# Side-chain recognition between a nanobody and a STAS/SEC14 domain protein

The target, a STAS/SEC14 domain-containing protein from Flavobacteriales: MYFEDSDFSKALRYDKVVAKFANYYLLDDFFIIEVNEGEHFNWDKLNSLLDALRDHYGNHKALAYIANRVNSYSIDPVLWSYFDKDDSILVAASIVTYRDSSYMNANIEKQMAKIPLKRAHSLGEAINWVQYLKEFN

The starting binder, a nanobody: QWQLVESGGGLVQAGGSLRLSCTASGFTSPIIVTGWYRQTAGNEREWVAFIKSDGDTIYADSVKGRFTISRDNAKNTVYLQMNSLKPEDTAVYYCATLPPSRRPGLSWGQGTPVTVSS

The site on the target was mostly helical. It offered nonpolar surface at W43, L46, P77, V78, Y82, I108 and M112, and polar groups at N47, R54, D76, S81, D84 and K85. The nanobody met it with all three complementarity-determining regions (CDRs) and with framework residues Y37 and W47.

Every structure and outcome described here was computed rather than measured. Numbering is sequential along each chain and follows no antibody scheme. Each round made a change in the parent, the best binder up to that point.

## Round 1: L98→F

L98, in CDR3, rested against the target's W43, S81 and Y82. Introduced into this binder, L98→F was a large setback for predicted binding. The variant could not be placed reliably on the target, so no contacts explained the loss, although the rigid phenyl ring may have fitted poorly. Leucine stayed.

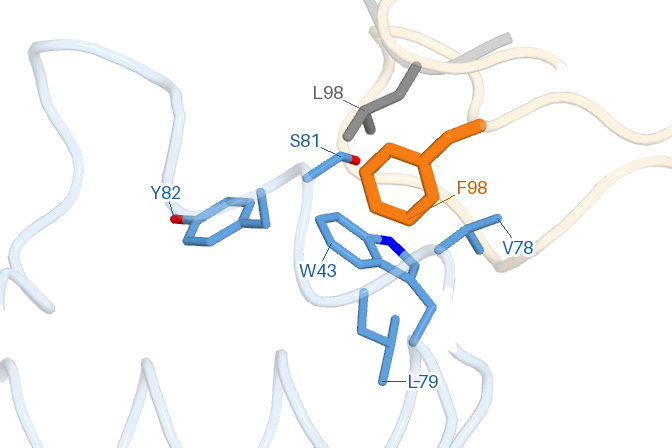
L98→F near target W43, S81 and Y82, with the old side chain gray, the new one orange and target residues blue. Throughout, dashed lines are the polar contacts of just the one model drawn; the text counts only contacts that most of the models share.

## Round 2: S101→G

S101, in CDR3, hydrogen-bonded through its backbone to target K85. Computed binding for S101→G was essentially unaltered. Glycine kept that bond, and binder I32 and L98 also came against K85, suggesting that the serine side chain contributed little. The change was not carried forward.

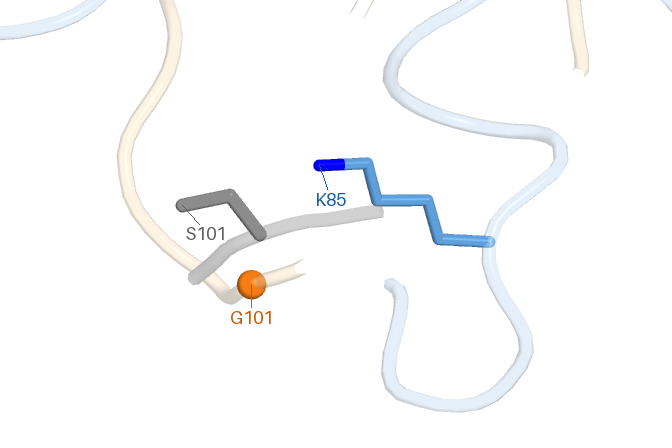
S101→G beside target K85.

## Round 3: P104→A

P104, in CDR3, touched target W43, L46, N47, L50 and Y82, and its backbone hydrogen-bonded to N47. Variant P104→A showed a gain in predicted affinity and became the parent.

Alanine kept the backbone bond and the contacts with W43, L46 and Y82, while binder R102 lost a salt bridge to target D87. The contacts did not explain the gain, but a smaller residue without proline's ring may have let the loop settle more comfortably.

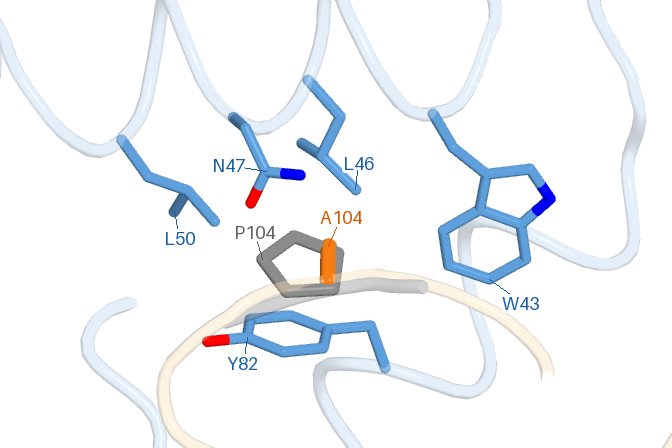
P104→A among target W43, L46, N47, L50 and Y82.

## Round 4: R102→L

R102, in CDR3, hydrogen-bonded to target N59 and, through its backbone, to target Y82 and R54, whose positive charge lay near its own. R102→L greatly weakened modelled binding and was dropped. No dependable complex emerged. Leucine removed the like charge, but losing a hydrogen-bonding side chain probably cost more.

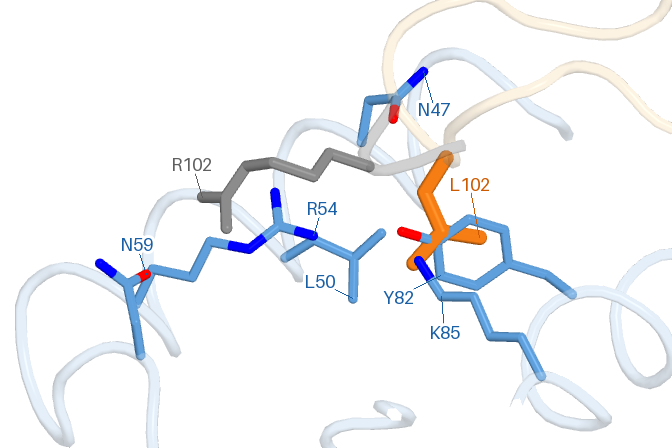
R102→L, laid onto the parent's pose, near target R54, N59 and Y82.

## Round 5: V33→Q

V33, in CDR1, lay against target V78 and S81. Introducing V33→Q improved predicted binding, and the change was kept.

Glutamine only grazed target S81 and D84, but binder W47 gained contact with target V78 and M112, and binder Y37 settled against target D76. Binder I32 and I58 parted from target S81 and P77, respectively. The benefit may have come from this reseating of the nanobody.

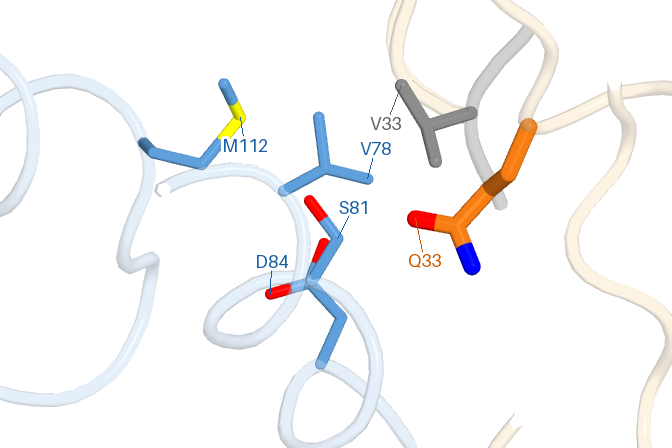
V33→Q near target V78, S81 and D84.

## Round 6: I58→V

I58, in CDR2, touched target M112. Computed binding for I58→V was far weaker, so isoleucine remained.

Valine still reached M112. New contacts formed elsewhere, but binder K52 lost its salt bridge to target D84 and its bond to the M112 backbone, and binder S101 released target K85. Removing one carbon may thus have shifted the wider interface.

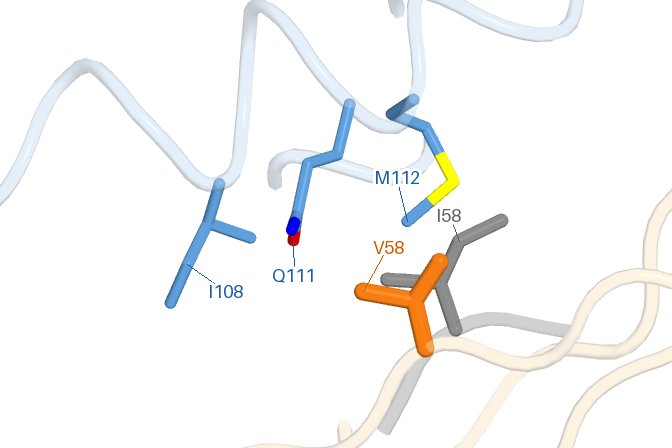
I58→V beside target I108, Q111 and M112.

## Round 7: L106→V

L106, in CDR3, leaned on target W43. Variant L106→V showed a large loss in predicted affinity and was discarded. Its position on the target was uncertain, but the shorter, β-branched valine plausibly could not cover the indole ring as leucine had.

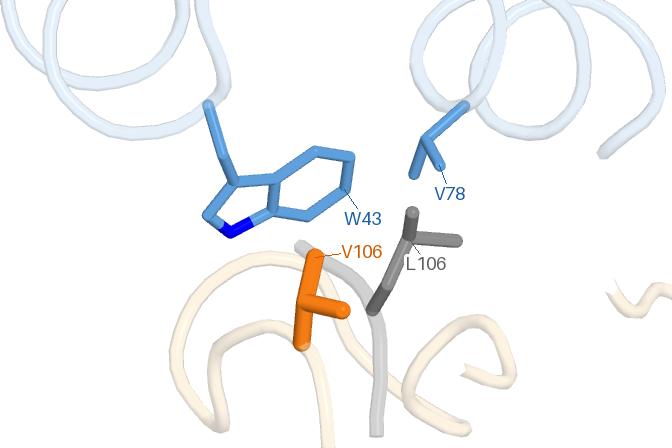
L106→V near target W43 and V78.

## Round 8: R102→M

The parent's R102 still bonded to target R54, N59 and Y82. R102→M greatly weakened modelled binding, and arginine stayed. No trustworthy bound arrangement was found. Methionine is long and flexible yet fared like leucine, which suggested that reach without polarity was insufficient.

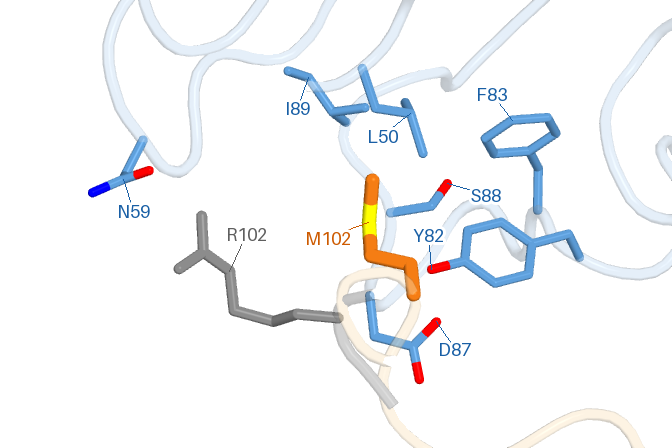
R102→M near target L50, N59, Y82 and D87.

## Round 9: L98→W

In this parent, L98 contacted target W43 and S81. Introduced here, L98→W was about neutral for predicted binding and was not adopted.

Tryptophan kept those contacts, added target L79 and Y82, and hydrogen-bonded to S81. However, binder K52 lost its polar links to target D84 and M112, as did binder S101 to target K85, so gains and losses may have cancelled. Size alone could not explain the phenylalanine result; perhaps the indole NH made the difference.

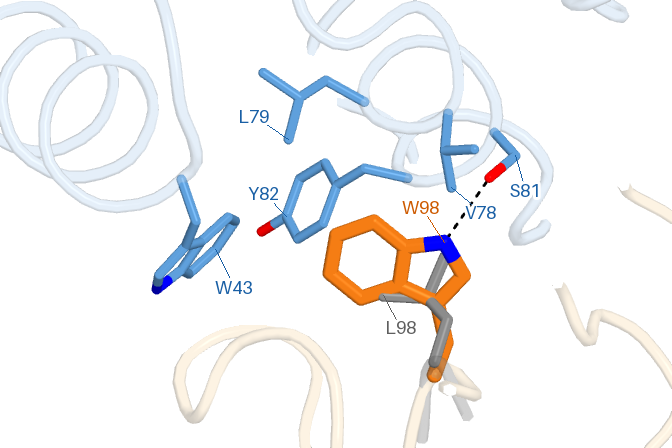
L98→W among target W43, L79, S81 and Y82.

## Round 10: F50→I

F50, in CDR2, covered target V78, S81 and M112. Computed binding for F50→I was far weaker, and the parent stood. The complex was too uncertain to read, but isoleucine probably could not span the surface that the flat ring had covered.

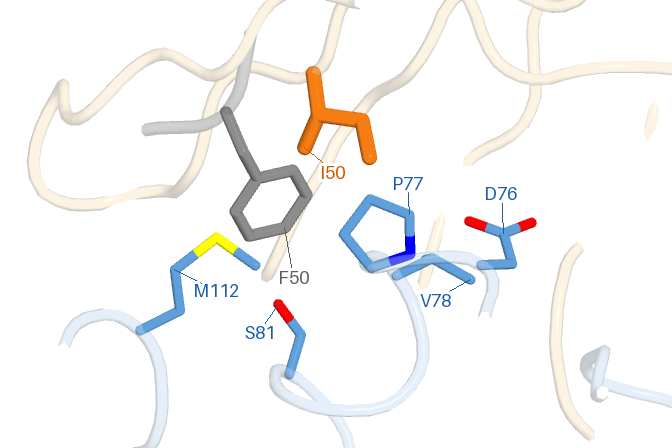
F50→I near target P77, V78, S81 and M112.

## Round 11: T57→L

T57, in CDR2, made no lasting contact with the target. Variant T57→L showed a gain in predicted affinity and became the parent.

Leucine likewise stayed clear of the target. Binder Q33, however, now hydrogen-bonded to target D84 and the S81 backbone, and binder Y37 reached target V78. Binder K52 gave up its polar links to target D84 and M112. The effect was presumably indirect, perhaps through the conformation of CDR2.

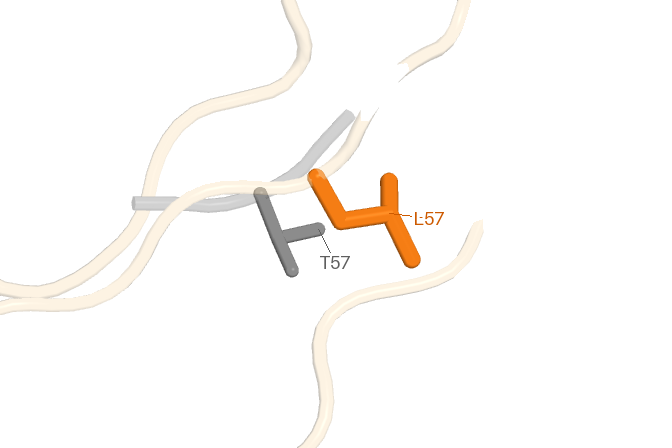
T57→L, with no target residue close enough to be drawn.

## Round 12: S53→N

S53, in CDR2, touched target D84 and hydrogen-bonded to it. S53→N weakened modelled binding and was not kept. Asparagine still met D84, through bonds involving backbone atoms, but binder Q33 lost its own bond to that residue. The larger side chain may have disturbed the sharing of this carboxylate.

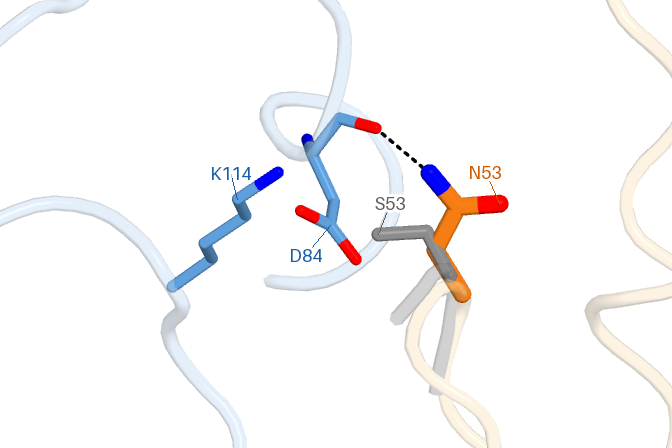
S53→N near target D84 and K114.

## Round 13: A104→W

Binder A104 nestled against target W43, L46 and Y82, with a backbone bond to N47. Introducing A104→W was a large setback for predicted binding, so alanine remained.

Only the N47 bond survived at this position, and binder S101 and R102 lost their backbone bonds to target K85 and R54. The indole was probably too large for the space and displaced the loop.

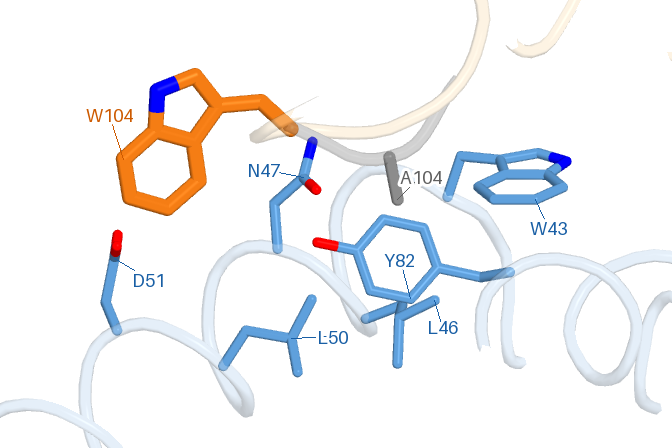
A104→W among target W43, L46, N47, L50 and Y82.

## Round 14: Q33→S

Binder Q33 linked target D84 and the S81 backbone by hydrogen bonds. Computed binding for Q33→S was far weaker, and the change was dropped. Serine held no consistent contact, and binder I58 parted from target I108. Though polar, serine was apparently too short to reach glutamine's partners.

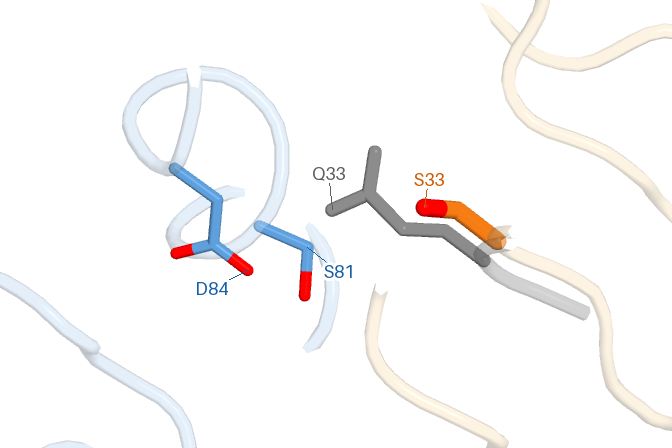
Q33→S beside target S81 and D84.

## Round 15: K52→A

K52, in CDR2, lay along target M112 and hydrogen-bonded to the target's Q111 backbone. Variant K52→A showed a large loss in predicted affinity, so lysine stayed. No reliable binding mode emerged. With the salt bridge already absent from the parent, lysine's value probably lay in its long aliphatic stem and hydrogen-bonding tip.

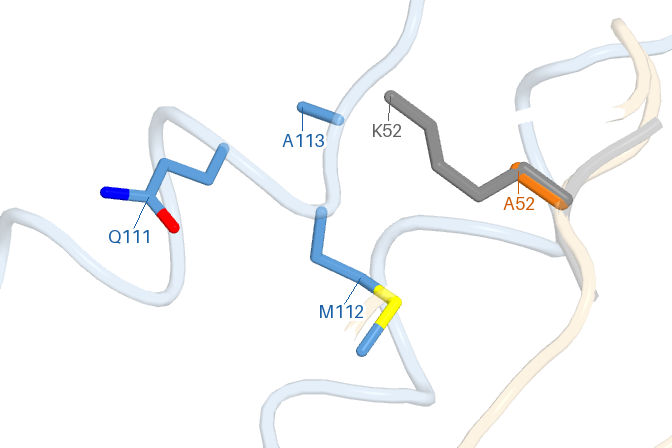
K52→A, laid onto the parent's pose, near target Q111, M112 and A113.

## Round 16: Q33→Y

The parent's Q33 retained its bonds to target S81 and D84. Q33→Y greatly weakened modelled binding and was discarded. The variant's placement was unresolved, but a bulky, rigid phenol seemed unlikely to reproduce the bonding geometry of a flexible amide side chain.

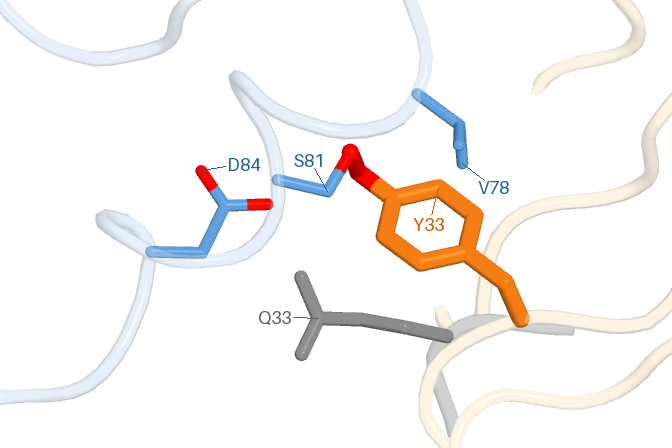
Q33→Y near target V78, S81 and D84.

## Round 17: Q33→L

This change replaced the amide that bonded to target S81 and D84 with a hydrocarbon. Introduced into this binder, Q33→L was a setback for predicted binding, and glutamine was retained.

Leucine lay against target V78 and S81 without hydrogen bonds, and binder K52 switched its bond from target Q111 to S81. Nonpolar contact may have partly compensated, making the loss milder than with serine or tyrosine.

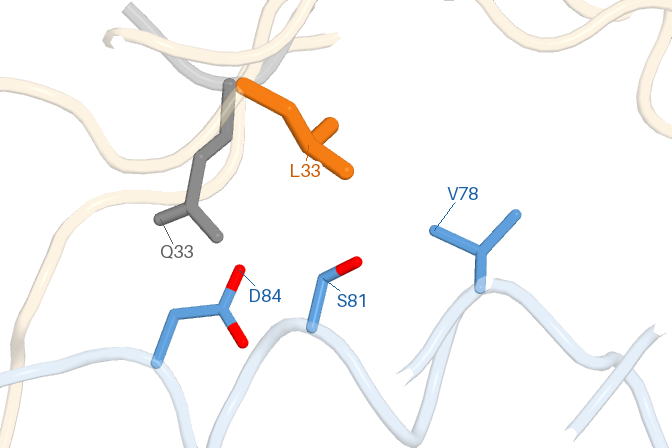
Q33→L near target V78, S81 and D84.

## Round 18: R102→Q

Binder R102 lay against the like-charged target R54, with backbone bonds to target R54 and Y82 and a further hydrogen bond to N59. Computed binding for R102→Q was about the same, and the parent stood.

Glutamine kept both backbone bonds and used its side chain to bond with R54 in place of N59. Set beside leucine and methionine, it suggested that polarity mattered here more than positive charge.

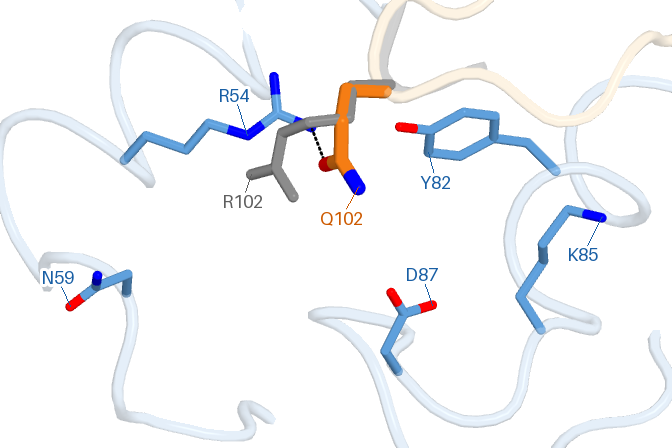
R102→Q near target R54, N59 and Y82.

## The final design and what the target wants

The best design carried V33→Q + T57→L + P104→A. It was predicted to bind far better than the starting nanobody, with a confidently modelled interface.

Its sequence: QWQLVESGGGLVQAGGSLRLSCTASGFTSPIIQTGWYRQTAGNEREWVAFIKSDGDLIYADSVKGRFTISRDNAKNTVYLQMNSLKPEDTAVYYCATLPPSRRAGLSWGQGTPVTVSS

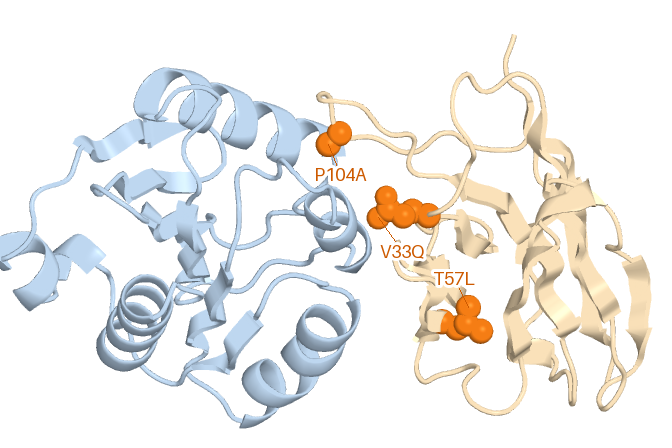
The whole final complex, with the target pale blue, the binder pale orange and the side chains that differ from the start as orange spheres.

Around target W43 and Y82, the predictions favored closely fitted nonpolar side chains in CDR3: a small alanine at 104 over proline or tryptophan, leucine at 106 over valine, and leucine at 98, where tryptophan was tolerated but phenylalanine was not. Near target R54, they favored a long polar residue at binder position 102, either arginine or glutamine, and penalized leucine and methionine.

Over target V78, I108 and M112, they favored keeping the binder's aromatic F50, long K52 and branched I58, each of which fared badly when made smaller. Framework Y37 and W47 also contacted this face, though neither was varied. At target S81 and D84, they favored hydrogen bonds at matched distances, from glutamine at binder position 33 and serine at 53; shorter, aromatic or aliphatic residues at 33 and asparagine at 53 did worse. Outside the contact surface, they favored leucine over threonine at binder position 57, apparently for its influence on the residues that did touch the target.